Student: The target is a bacterial FIST domain-containing protein: MKQLHFQEKYPITVVDIAKTETCFQSAEAIADYFKACIASTPRVSYIAGFDHLAHTKAIGGEIAPGIQAAVNVVFCFGHALPNPQVLAVRPRSIGIADMGDHFVISFMDAPMKPANDAMQAWALALRNA

The starting minibinder is: SNATFPREKAREGFQLIVDSMRREGVSEKKIAKARKLLEDALEGEETISHRKFVEALKILVSQ

Backbone model:
């Protein structure tokens, strides 16, 4: 697991998982796993799966070599809209890239530690032991 | 560590992946085995650990 800074300012979590170290063998299977974790967590709501690879192709965008699938799992921590500014940090997304021989799981760190702890635990549990 | 899922929420989340795996052709025997592991972990408990929850899911997705 790596703690990185996107553009030197925005902390992200990245987990690289070799296909030999997981039972989950497709981006779809991993997305379904995150959906199950989200559904099993109180006050966390699944919103959508987003096929980012199909999107990028449809708009004619360049795709980095080696990306064979790219999915965003879109979901939300919290149950209320307490003020308009929460829209700046919601919804959350966990990114899943299939690189052929491994997966790259990534997300922007949430401001609240329990949310980060949950996403980190979900991602790490994809590994076999 | 040791996040936990409430009993009824864990069953809801587990059913979502069962439904997906059934559409992909996973046998009812694997589904029954995975569900037994989930329900054994929930016997007499109000929650299941994330670790035990994932152990049950891995039965569904393993070869």
């Amino acid at each position: 697991m790596k703690q990185l800074h996107f553009q030197e300012k925005y902390p992200i979590t990245v987990v690289d998982i070799a296909k030999t170290e997981t039972c989950f063998q497709s981006a779809e299977a991993i997305a379904d796993y995150f959906k199950a974790c989200i559904a099993s967590t109180p006050r966390v709501s699944y919103i959508a799966g987003f096929d980012h690879l199909a999107h990028t192709k449809a708009i004619g965008g360049e795709i980095a070599p080696g990306i064979q699938a790219a999915v965003n799992v879109v979901f939300c921590f919290g149950h209320a809209l307490p003020n308009p500014q929460v829209l700046a940090v919601r919804p959350r997304s966990i990114g899943i890239a299939d690189m052929g021989d491994h997966f790259v799981i990534s997300f922007m760190d949430a401001p609240m530690k329990p949310a980060n702890d949950a996403m980190q635990a979900w991602a790490l549990a994809l590994r076999n032991a | 560590s040791n996040a936990t899922f409430p009993r009824e929420k864990a069953r809801e989340g587990f059913q979502l992946i069962v439904d997906s795996m059934r559409r992909e052709g996973v046998s009812e025997k694997k589904i029954a085995k995975a569900r037994k592991l989930l329900e054994d972990a929930l016997e007499g408990e109000e929650t299941i650990s994330h670790r035990k929850f994932v152990e049950a899911l891995k039965i569904l997705v393993s070869q």

Tutor: All structures and binding effects here are model predictions, so experiments might show something different.

Student: What does S20R do? Binder Ser20, in helix 1, hydrogen-bonds to target Asp32.

Tutor: Predicted binding is essentially unchanged, so the starting design remains the current lead. Arg20 forms salt bridges with target Glu28 and Asp32, but the cost of ordering a long, exposed side chain may cancel the gain.

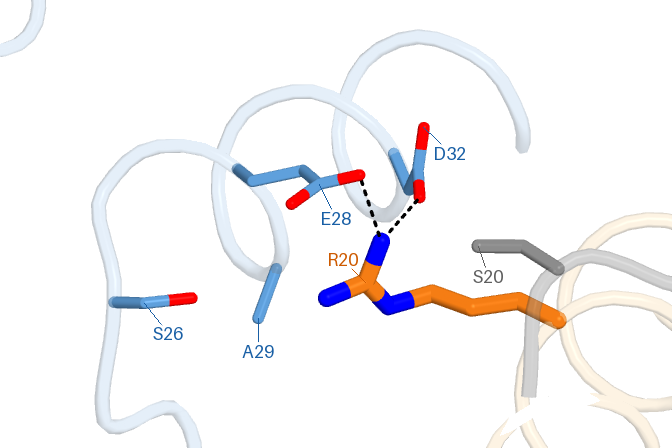
S20R, with the old side chain gray, the new one orange, and target residues, including Glu28 and Asp32, blue. Dashes in these pictures mark polar contacts in a single prediction; a bond that most other predictions lack is treated as absent in the text.

Student: And A10N? Binder Ala10, in helix 1, just grazes target Ser40.

Tutor: This mutant is predicted to bind far worse. It has no reliable bound structure, so I can only infer that asparagine fits poorly or weakens the helix.

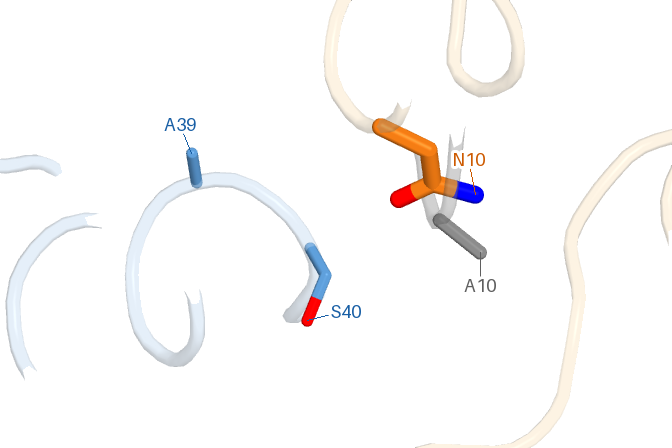
A10N beside target Ala39 and Ser40.

Student: Binder Gly13, one turn along, lightly touches target Ala36, Ala39 and Ser40. What about G13A?

Tutor: It is expected to reduce affinity sharply. The binder's placement becomes uncertain; perhaps the two helices approach too closely to admit even a methyl group.

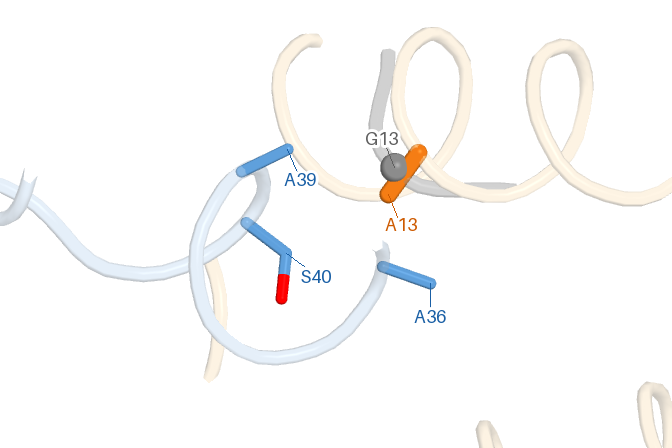
G13A facing target Ala36, Ala39 and Ser40.

Student: E24K changes binder Glu24, a helix 1 residue without consistent target contact.

Tutor: Predicted binding is improved, and this becomes the current lead. Lys24 rests against target Glu28 and forms salt bridges with it and Asp32. Reversing the charge probably turns repulsion from this acidic patch into attraction.

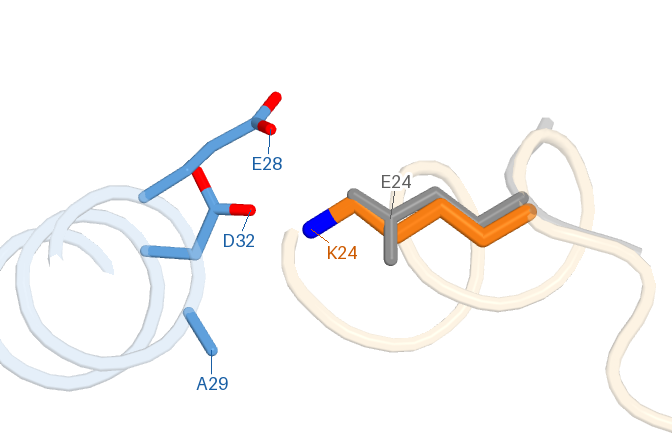
E24K near target Glu28 and Asp32.

Student: What about K9E/F53L? Binder Lys9 lies against target Ser40 and hydrogen-bonds with it and Ala39, while binder Phe53, in helix 3, contacts target Ala36.

Tutor: The mutant is expected to be a much weaker binder. Glu9 still touches Ser40 but loses the hydrogen bonds, and Leu53 only skims Ser40. Either lost bonding or lost aromatic packing could be responsible.

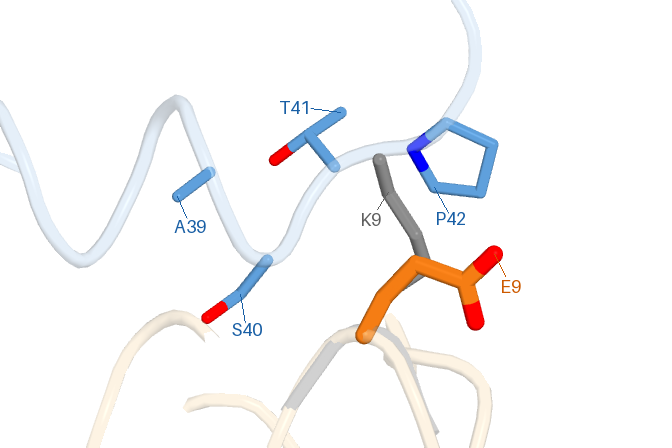
K9E beside target Ala39, Ser40 and Pro42.

Student: How does G13I fare, at the binder glycine facing target Ala36, Ala39 and Ser40?

Tutor: It is predicted to be very harmful. No dependable complex emerges, plausibly because bulky isoleucine holds the helices apart.

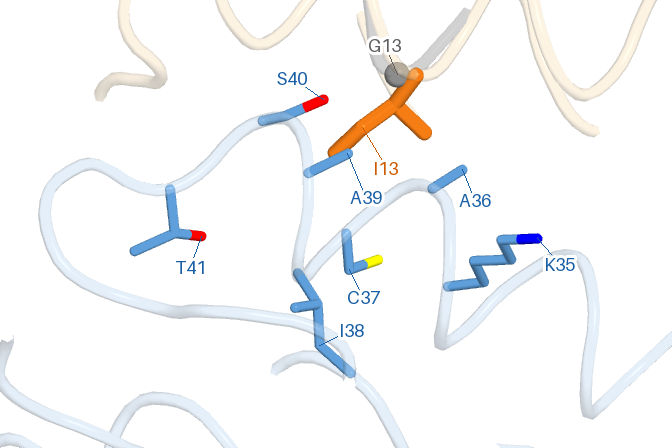
G13I overlaid on the earlier design's pose, along target Lys35 through Thr41.

Student: And G13V, against those same target residues?

Tutor: Predicted binding is again greatly reduced, with no trustworthy placement. Valine is smaller, but if alanine is already too big, it is unlikely to fit.

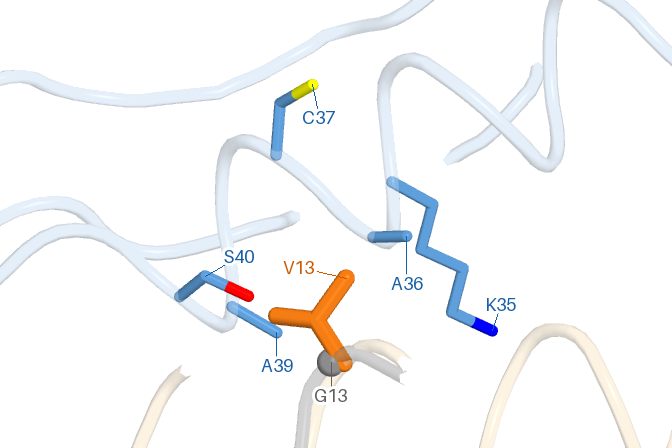
G13V overlaid on the earlier design's pose, near target Ala36, Ala39 and Ser40.

Student: G13N puts a polar group in that spot beside target Ser40.

Tutor: It too is predicted to bind far worse, and its contacts are uncertain. Polar and nonpolar replacements fare alike, which suggests a lack of room.

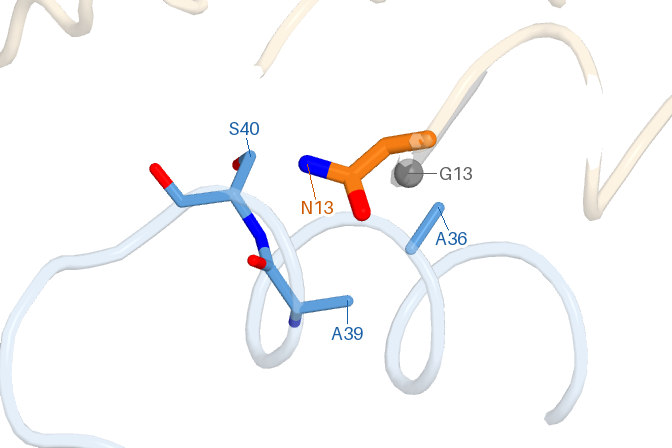
G13N opposite target Ala36, Ala39 and Ser40.

Student: What does A3L do? Binder Ala3 sits in a loop, making no lasting target contact.

Tutor: It is expected to enhance affinity, and joins E24K in the current lead. Leu3 brushes target Ala118, Ala121 and Trp122. It may shield this nonpolar surface from water, though the contact is light.

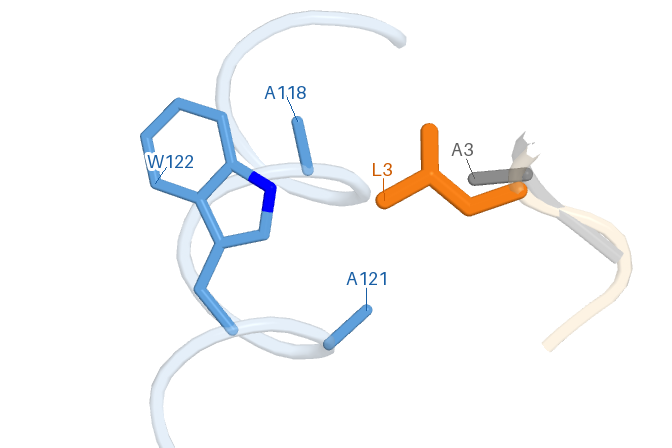
A3L near target Ala118, Ala121 and Trp122.

Student: And M21D? Binder Met21, in helix 1, only just reaches target Asp32.

Tutor: That is predicted to be harmful. Asp21 makes no persistent contact, and binder Lys24 stops packing against target Glu28. A negative charge is probably unwelcome near the acidic patch.

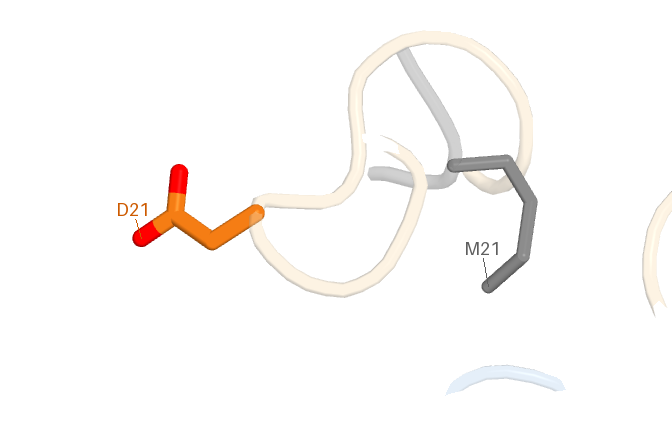
M21D, with the old binder overlaid on the new pose and no target residue close enough to draw.

Student: Binder Val54, in helix 3, sits against target Tyr33 and Ala125. What about V54M?

Tutor: It is predicted to be harmless but no better, so valine stays. Met54 also reaches target Phe24, while binder Lys58 loses that contact and its hydrogen bond to target Ala125. Gains and losses may balance.

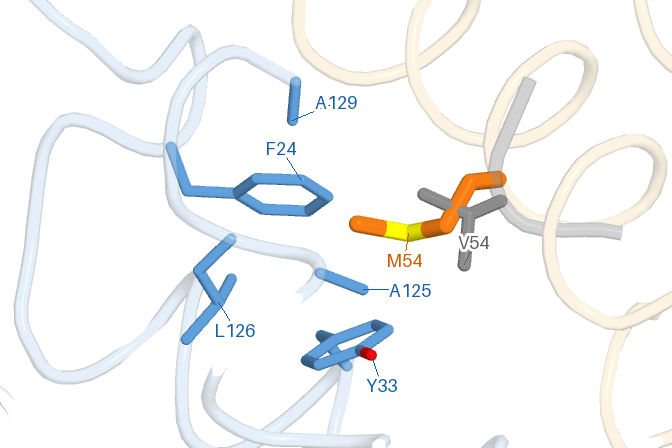
V54M among target Phe24, Tyr33 and Ala125.

Student: L3W/V54N changes that same valine along with binder Leu3, which skims target Ala118, Ala121 and Trp122.

Tutor: Predicted binding is reduced. Trp3 packs against those residues and target Asp117, while Asn54 trades its packing on target Tyr33 and Ala125 for a hydrogen bond to the Ala125 backbone. Burying a polar amide may be costly, but neither change is tested alone.

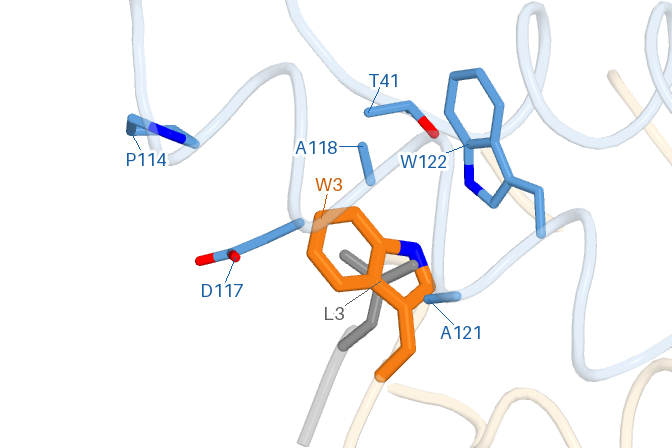
L3W near target Asp117, Ala118, Ala121 and Trp122.

Student: What about K24A/H50Q? Binder Lys24 pairs with target Glu28 and Asp32. Binder His50, in helix 3, hydrogen-bonds to target Tyr33 and touches Ala121 and Trp122.

Tutor: Predicted binding is about the same, and the current lead stands. Ala24 loses the salt bridges; Gln50 contacts target Ala121 and Ala125, hydrogen-bonding to the Ala121 backbone. Glutamine might offset the loss, or removing the binder's glutamate might explain much of the earlier E24K gain.

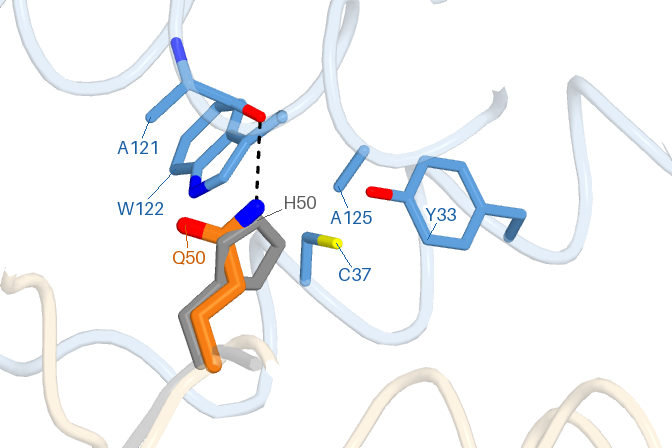
H50Q among target Tyr33, Ala121, Trp122 and Ala125.

Student: And F5Y/I17F? Binder Phe5, on strand 1, contacts target Cys37 and Ser40; binder Ile17, in helix 1, contacts target Asp32.

Tutor: This mutant is expected to be a stronger binder, and both changes enter the current lead. Tyr5 keeps the Ser40 contact and hydrogen-bonds to target Trp122, while Phe17 spreads across target Phe24, Asp32, Tyr33 and Ala36. The added hydroxyl, the broader ring packing or both could account for it.

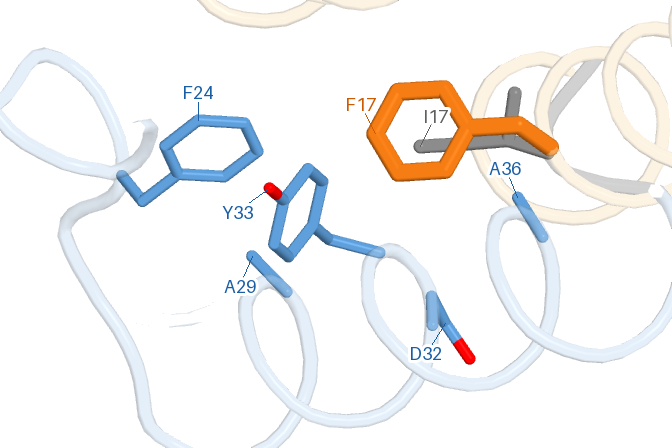
I17F beside target Phe24, Asp32, Tyr33 and Ala36.

Student: L16Y/F17I returns isoleucine to that patch and replaces binder Leu16, which leans on target Lys35.

Tutor: It is predicted to bind worse. Tyr16 adds a hydrogen bond to Lys35, but Ile17 packs only against target Ala36. That fits a useful role for the ring at 17, although Tyr16 could share the blame.

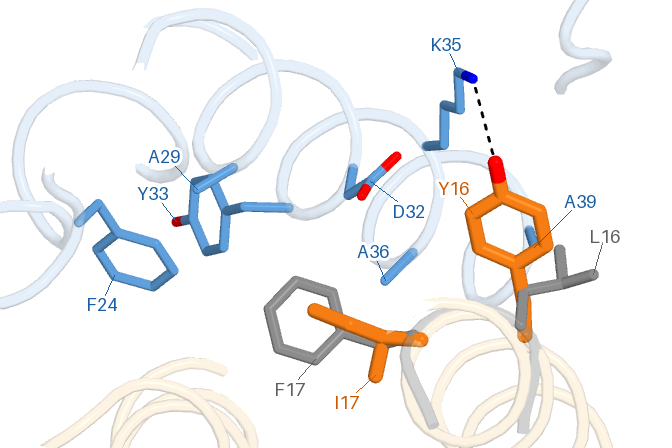
L16Y/F17I near target Phe24, Tyr33, Lys35 and Ala36.

Student: What does E12P/F53I do? Binder Glu12, in helix 1, grazes target Ala39, and binder Phe53 rests on target Ala36 and Cys37.

Tutor: It is expected to reduce affinity. Neither new residue keeps a stable contact, and binder Lys9 loses its hydrogen bonds to target Ala39 and Ser40. Proline may distort the helix, and isoleucine may lack the ring's reach; their effects cannot be separated.

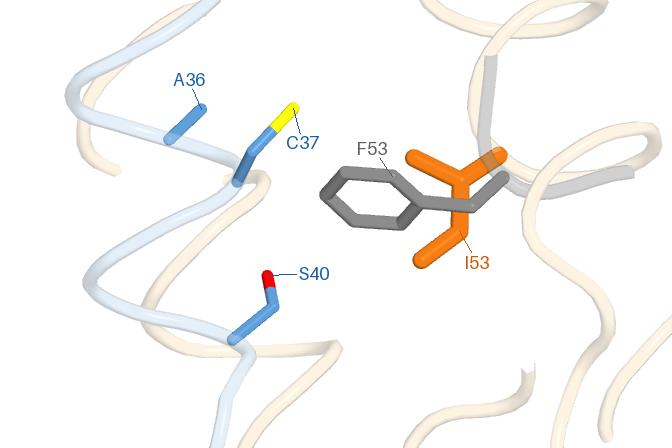
F53I near target Ala36, Cys37 and Ser40.

Student: Which design comes out best overall?

Tutor: The one carrying A3L/F5Y/I17F/E24K, which is predicted to bind far better than the start, with a confidently modelled interface: SNLTYPREKAREGFQLFVDSMRRKGVSEKKIAKARKLLEDALEGEETISHRKFVEALKILVSQ

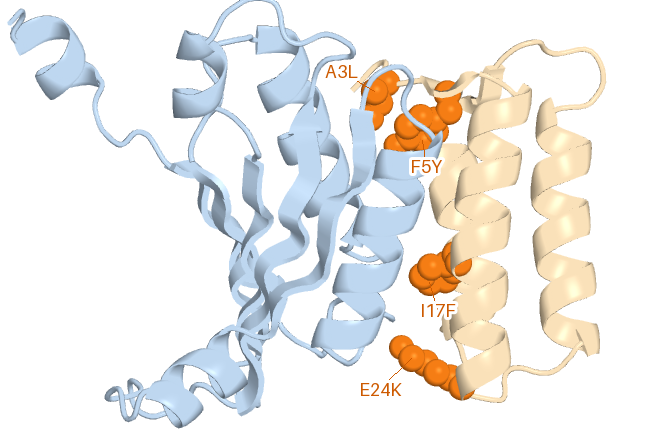
The final complex, with the target pale blue, the binder pale orange and side chains differing from the start as orange spheres.

Student: So what does this target want from a binder?

Tutor: The predictions favor a close approach by helix 1, with binder Gly13 and Ala10 kept small near target Ser40. They favor lysine over glutamate at binder position 24, facing target Glu28 and Asp32, and leucine at 3, beside target Trp122. Binder Tyr5 and Phe17 are favored as a pair, supplying a hydrogen bond to Trp122 and broad packing around target Phe24 and Tyr33.

On helix 3, the modelled interface uses nonpolar side chains: binder Phe53 against target Ala36 and Cys37, and valine or methionine at 54 against Tyr33. Binder Lys9, His50 and Lys58 add hydrogen bonds, and Leu16, Leu57 and Val61 add packing, though their individual worth is untested.

Above all, the predictions disfavor a side chain at binder position 13 and asparagine at 10. They also disfavor acidic residues at 21 or 24. Less certainly, because the changes come in pairs, they argue against glutamate at 9, proline at 12, asparagine at 54, and removing the rings at 17 or 53.